# Mutating a minibinder against a DUF427 protein

The target is a DUF427 domain-containing protein from Basidiomycota.

Target sequence: MPSARASSNGTVIAESHDTIIVEGNHYFPPESVNKDVIRPSAKDTHTVCPWKGTASYDDIVMPGSVISDAAWYYPEPKAKATNIKNHLAFYKNKVQVQDL

Starting binder sequence: MIVKVEIDKPVARVDVYADGEEVLSVPLQGKPETLYIELPGLEEGKTVELTVVVYDKNGKELKRESKTATVVLPKGNFPQPPKPDDEFVINLN

Structure prediction before any mutation:
Amino acid sequence: MPSARASSNGTVIAESHDTIIVEGNHYFPPESVNKDVIRPSAKDTHTVCPWKGTASYDDIVMPGSVISDAAWYYPEPKAKATNIKNHLAFYKNKVQVQDL
Amino acid sequence: MIVKVEIDKPVARVDVYADGEEVLSVPLQGKPETLYIELPGLEEGKTVELTVVVYDKNGKELKRESKTATVVLPKGNFPQPPKPDDEFVINLN
Repeated sequence: MPSARASSNGTVIAESHDTIIVEGNHYFPPESVNKDVIRPSAKDTHTVCPWKGTASYDDIVMPGSVISDAAWYYPEPKAKATNIKNHLAFYKNKVQVQDL
Repeated sequence: MIVKVEIDKPVARVDVYADGEEVLSVPLQGKPETLYIELPGLEEGKTVELTVVVYDKNGKELKRESKTATVVLPKGNFPQPPKPDDEFVINLN
């Protein structure tokens, strides 16, 4: 079972012992995410993957800090990606992601 | 190949064609102004005519734009917002 923790400046953003690894990224179950620091992307950024679908983006917002488009998820995934529906993945150059 | 598509009004669907063949159809649930679209099934190094077509909620074609592009395939094991290989700006006003 893949396990991981996503954090920034000592704040845990997500932690799970039940992540799904796709293309080298941990996808965190939505219930494992600290929603208090997650906001929809202020830029309304979307990327389109031909087999996963359209990704929506979130910013990580903490007092005195905004990490723009730090995370993505697929609210309406295509058939081969239904297992990661609404799971949140983080850019490792913006958020520390540690294997547990 | 990653194509950036900027649209100045909400649309319901974006279709992309390469040399007249549909390569991707993207339904839009929100009102995104900018999309970064990974195009499947293209051969690196080939020159293709890309066409982007945008539609309203009733399926009416609002506009199409075409340009010639040389295919560049994405690289890397870690997805990041990639630098686009080409860009379409769709003005509906």

All structures and binding effects are computed rather than measured, and may be mistaken.

## P82I

Binder P82 lies in a loop and has no stable contact with the target. In silico, the P82I variant's affinity improves greatly over the starting design. I82 rests against target T47, while binder N77 gains contact with target E23, and binder F78 with target T47 and V48. Replacing the rigid proline may both add nonpolar surface and let the loop settle. This variant becomes the parent sequence.

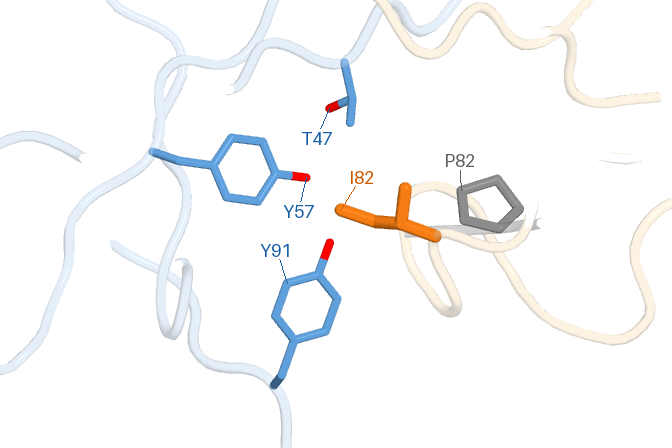
P82I, with the old side chain in gray, the new in orange, and target T47, Y57 and Y91 in blue. In every panel, a dashed line is a polar contact in that particular model; the text goes by what most predictions agree on, which may be fewer bonds.

## P40W

Binder P40, in the loop after strand 4, sits against target P50. The P40W variant's predicted engagement with the target fades sharply. Tryptophan reaches both P50 and W51 of the target, but the extra contact apparently cannot replace proline's compact shape or backbone restraint. The parent sequence keeps P40.

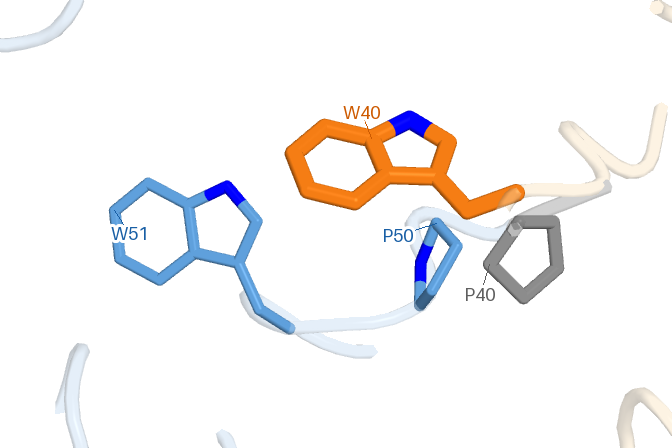
P40W beside target P50 and W51.

## L24R

Binder L24, on strand 3, also touches target P50. Binding under L24R is predicted to be severely impaired. The variant has no reliable bound arrangement, possibly because a long, charged side chain suits this nonpolar patch poorly. L24 stays.

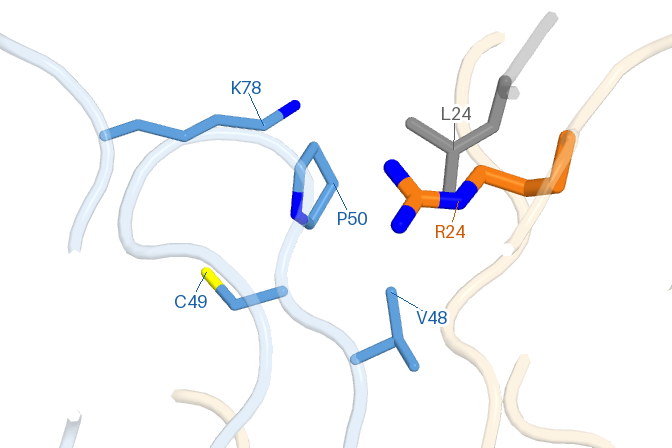
L24R with target V48, C49, P50 and K78.

## E38D

Binder E38, on strand 4, forms a backbone-to-backbone hydrogen bond with target V48 and touches target P50. The E38D variant's computed affinity is on par with that of the parent sequence. Aspartate keeps both interactions, suggesting that a shorter polar side chain suffices. The mutation is not carried forward.

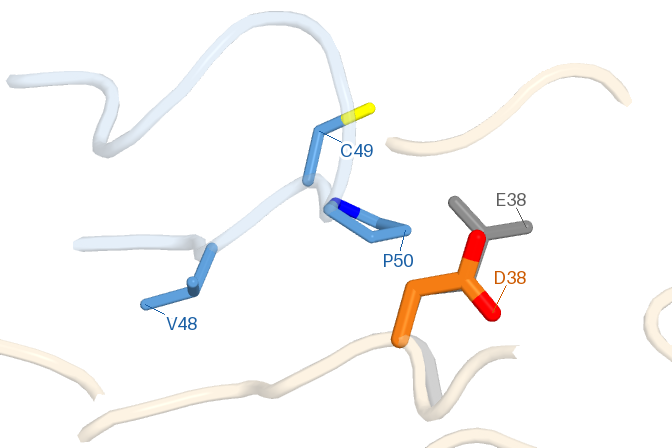
E38D with target V48, C49 and P50.

## Q80P

Binder Q80 lies in a loop against target W72 and Y91. With Q80P, engagement is expected to weaken. The backbone of P80 hydrogen-bonds to Y91, but packing against both aromatic rings disappears, as does a hydrogen bond from the binder's F78 backbone to target K52. Proline may constrain this loop unfavorably, and Q80 is retained.

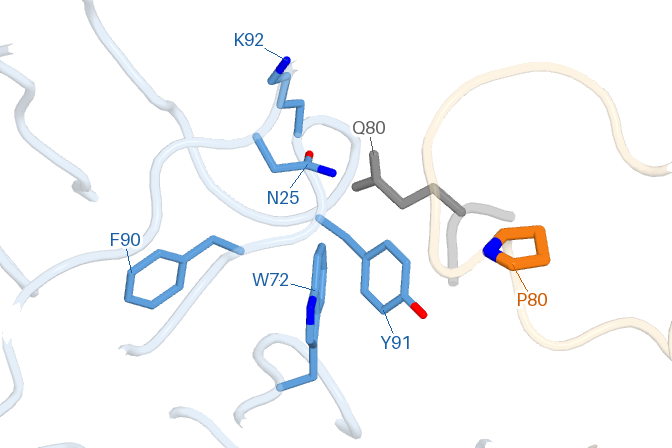
Q80P among target N25, W72, F90, Y91 and K92.

## N77R/F78K

In the same binder loop, N77 touches target E23, while F78 lies against target T47, V48 and C49 and bonds through its backbone to K52. Modelled binding under N77R/F78K is impaired. R77 only grazes E23, and the new lysine finds no lasting partner. Losing the aromatic ring is a plausible cause, although the mutations are not tested separately. Neither is kept.

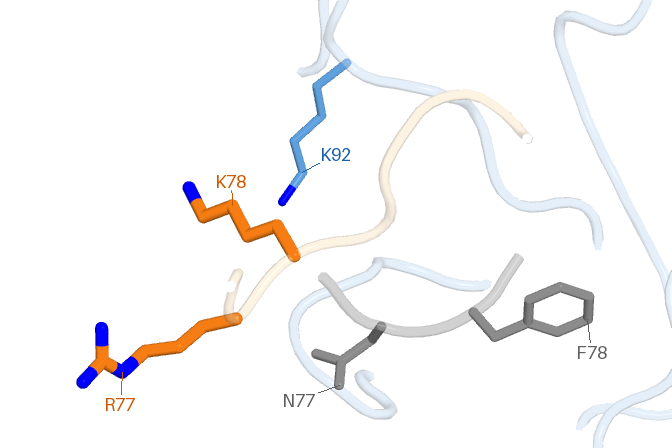
N77R/F78K near target K92, with the old binder overlaid on the new pose.

## E38Y

E38Y puts an aromatic ring on binder strand 4, where glutamate pairs with the backbone of target V48 and touches P50. In silico, affinity declines relative to the parent sequence. The backbone pairing survives, but the P50 contact and the bond from binder F78 to target K52 are lost. The ring may be too bulky here, so E38 remains.

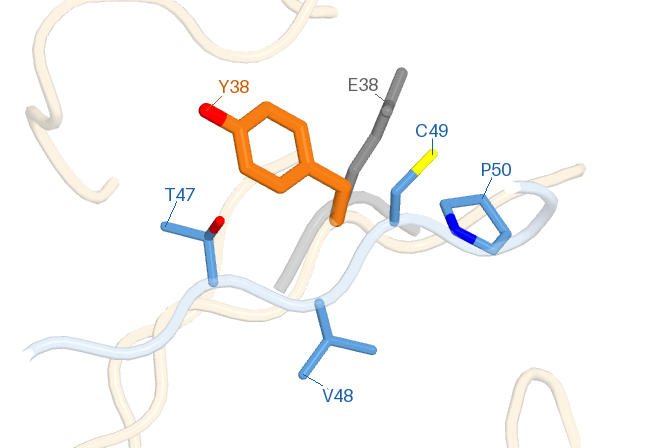
E38Y with target T47, V48, C49 and P50.

## P40M

P40M replaces the binder's loop proline, which meets target P50, with a flexible nonpolar chain. Predicted engagement fades. Methionine still touches P50, so the contacts do not explain the decline; lost backbone rigidity might. The parent sequence is unchanged.

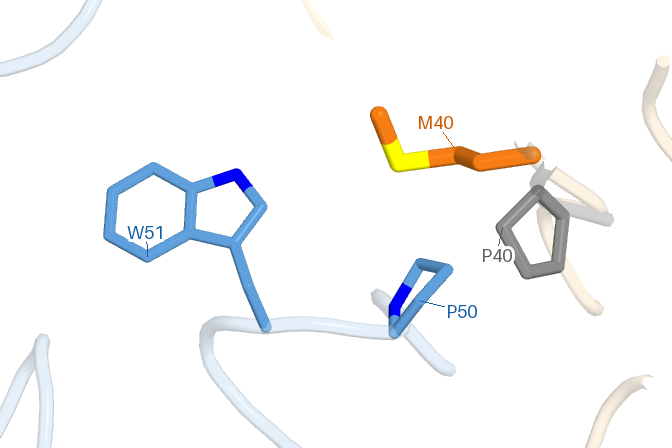
P40M beside target P50 and W51.

## L24M/E33Y

Binder L24 on strand 3 touches target P50, whereas E33 on strand 4 has no consistent partner. Binding under L24M/E33Y is predicted to improve. M24 spans target V48 and P50, Y33 lies against target H46, and binder T34 gains a backbone-to-backbone hydrogen bond with H46. Broader packing and longer strand pairing could both contribute, though neither mutation can be credited alone. Both enter the parent sequence.

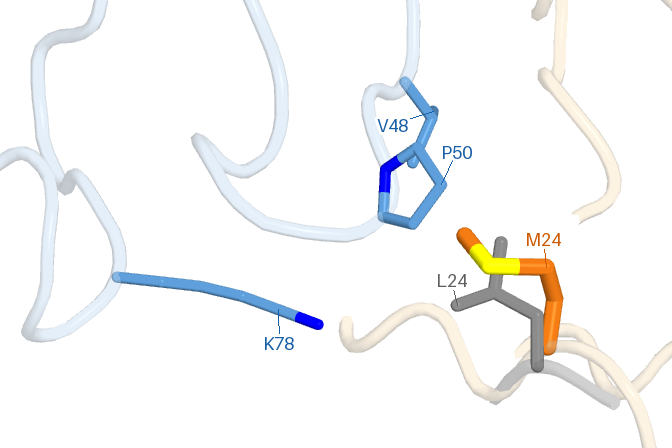
L24M with target V48, P50 and K78.

## M24N/P79W

Binder M24 covers target V48 and P50 from strand 3, and the binder's loop residue P79 contacts target T47 and W72. The M24N/P79W variant's computed affinity falls far below that of the parent sequence, and its placement on the target is uncertain. Asparagine may be too polar for its patch, tryptophan too large for its site, or both. The pair is discarded.

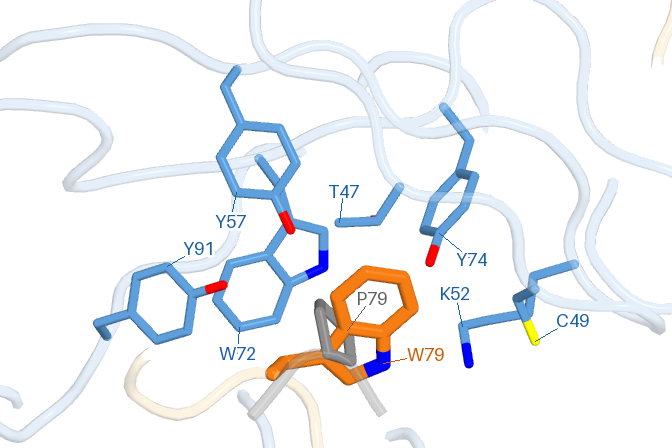
P79W among target T47, C49, K52, Y57, W72, Y74 and Y91.

## Y36S/P40I

Binder Y36, on strand 4, touches target T45 and T47 and pairs with the backbone of H46 and V48; binder P40 meets target P50. With Y36S/P40I, engagement is expected to fade sharply. No dependable bound structure emerges. Serine removes a broad aromatic surface and isoleucine removes proline's restraint, so either could be responsible. Neither is adopted.

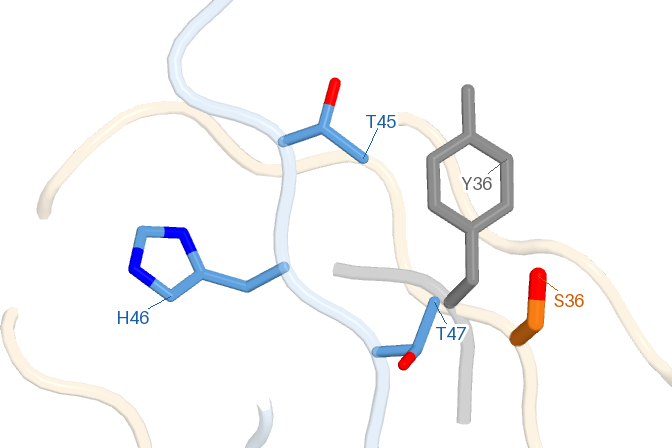
Y36S with target T45, H46 and T47.

## E38V

E38V places a branched, nonpolar side chain where the binder's strand 4 glutamate meets target V48 and P50. Predicted binding is severely impaired. Valine keeps both local interactions, although the bond from binder F78 to target K52 disappears. The local contacts do not explain so large a drop, which may reflect a preference for polarity at position 38. E38 stays.

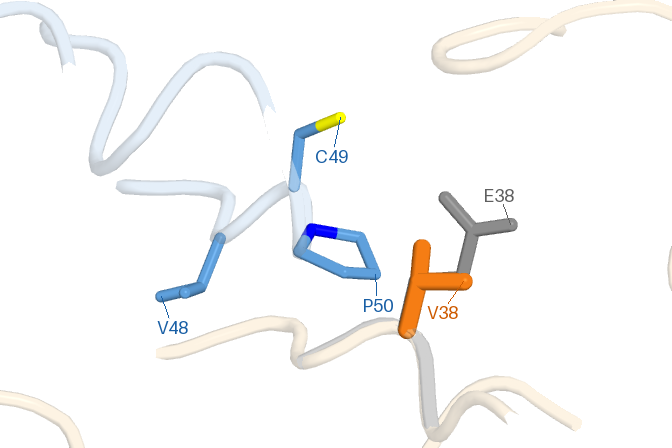
E38V with target V48, C49 and P50.

## Y33L

Binder Y33, on strand 4, rests against target H46. In silico, the Y33L variant's affinity declines relative to the parent sequence. Leucine merely brushes target D44, binder K31 loses its salt bridge to D44, and binder M24 loses contact with target V48. A flat aromatic ring probably suits the histidine better, and Y33 is retained.

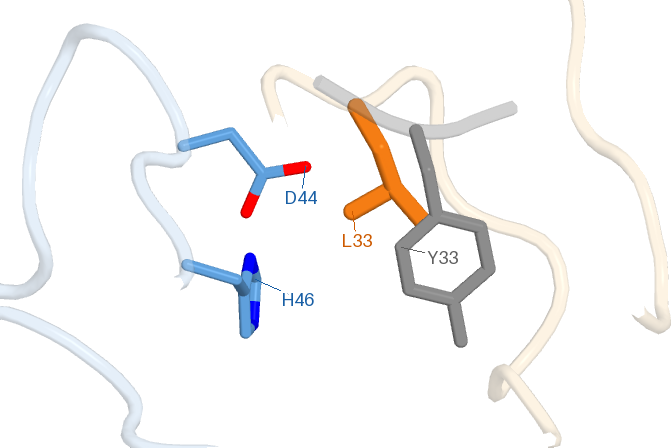
Y33L near target D44 and H46.

## I37V

Binder I37, on strand 4, contacts target V48. The I37V variant's modelled engagement remains about steady. Valine still reaches V48, suggesting that isoleucine's extra carbon is dispensable. Binder M24 loses its contact with V48, and binder F78 its bond to target K52, so these losses alone need not explain the earlier declines. The parent sequence keeps I37.

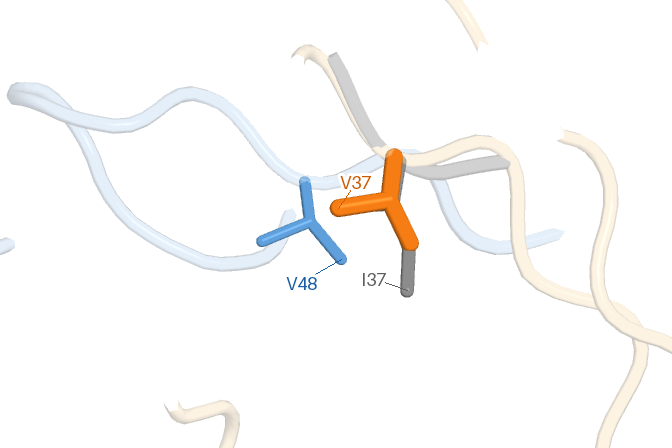
I37V beside target V48.

## E38Q

E38Q removes the charge but keeps the size of the binder glutamate that pairs with target V48 and touches P50. Binding is predicted to improve. Glutamine preserves both interactions, while binder T34 loses its backbone bond to target H46 and binder I82 its contact with target T47. The contacts do not account for the gain; a neutral amide may be easier to hold beside a nonpolar patch. Q38 joins the parent sequence.

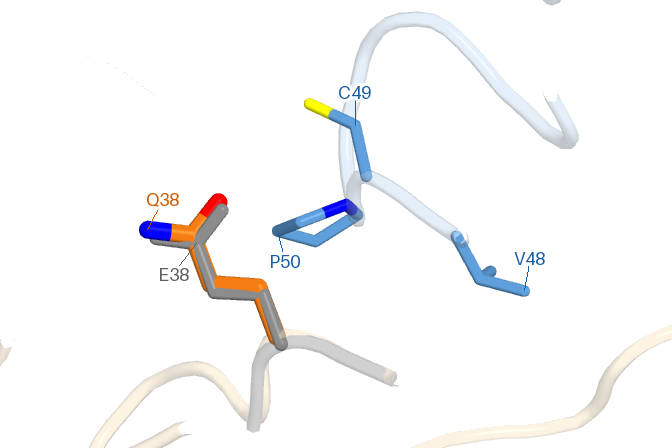
E38Q with target V48, C49 and P50.

## M24R/Q29Y

Binder M24 on strand 3 lies against target V48 and P50, while the binder's loop residue Q29 only skims target E76. The M24R/Q29Y variant's computed affinity drops far below that of the parent sequence, with no trustworthy bound arrangement. The resemblance to L24R points toward arginine, although Q29Y is not tested alone. Both are set aside.

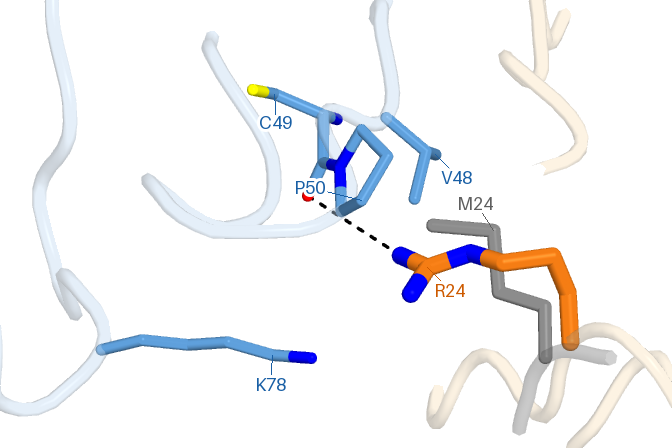
M24R with target V48, C49, P50 and K78.

## P40L

P40L substitutes leucine for the binder's loop proline next to target P50. Predicted engagement fades sharply. Leucine keeps the P50 contact, binder T34 regains its bond to target H46, and binder I82 meets target T47 and Y57, while binder P81 leaves target Y91. Again, added contacts apparently fail to compensate for proline's geometry. P40 is kept.

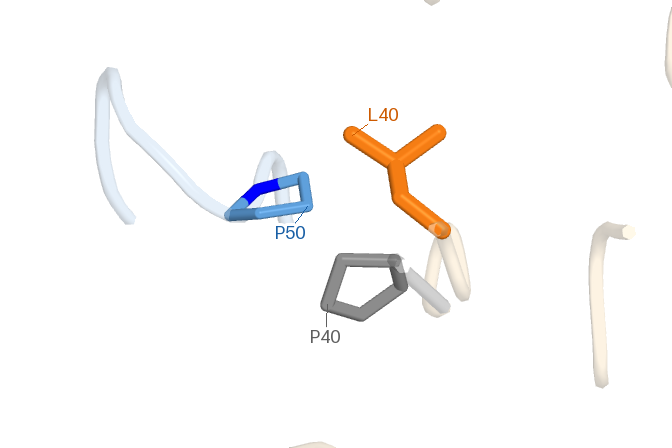
P40L beside target P50.

## The resulting design

The best design overall is L24M/E33Y/E38Q/P82I. It is predicted to bind far better than the starting design, and its interface is modelled with confidence.

Final binder sequence: MIVKVEIDKPVARVDVYADGEEVMSVPLQGKPYTLYIQLPGLEEGKTVELTVVVYDKNGKELKRESKTATVVLPKGNFPQPIKPDDEFVINLN

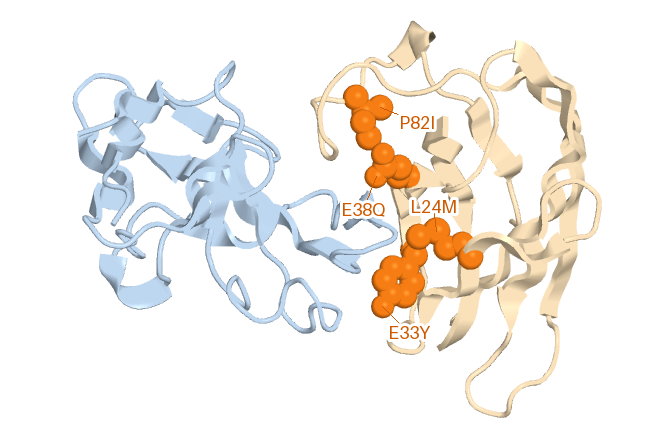
The final complex, with the target in pale blue, the binder in pale orange, and side chains that differ from the start as orange spheres.

## What this target wants from a binder

The predictions favor a binder strand that pairs with the backbone of target H46 and V48, here through Y36 and Q38. Along this strand, they favor an aromatic residue at 33 against target H46, isoleucine or valine at 37 against V48, and a modestly sized polar residue at 38, preferably glutamine. Beside the strand, the target's V48 and P50 patch appears to suit a nonpolar methionine or leucine at binder position 24 and proline at 40. Binder K31 adds a salt bridge to target D44.

A binder loop supplies the other contact surface, with N77 on target E23, F78 on T47, V48 and C49, P79 on T47 and W72, and P81 on Y91. In this loop the predictions strongly favor isoleucine over proline at 82, perhaps through loop shape, since its direct contact does not persist in the final design.

The predictions argue against arginine at binder position 24, leucine at 33, tyrosine or valine at 38, proline at 80, and every tested replacement of P40. Keeping Y36, N77, F78 and P79 is prudent, although that evidence comes only from double mutations. Extra contacts alone do not ensure better predicted binding.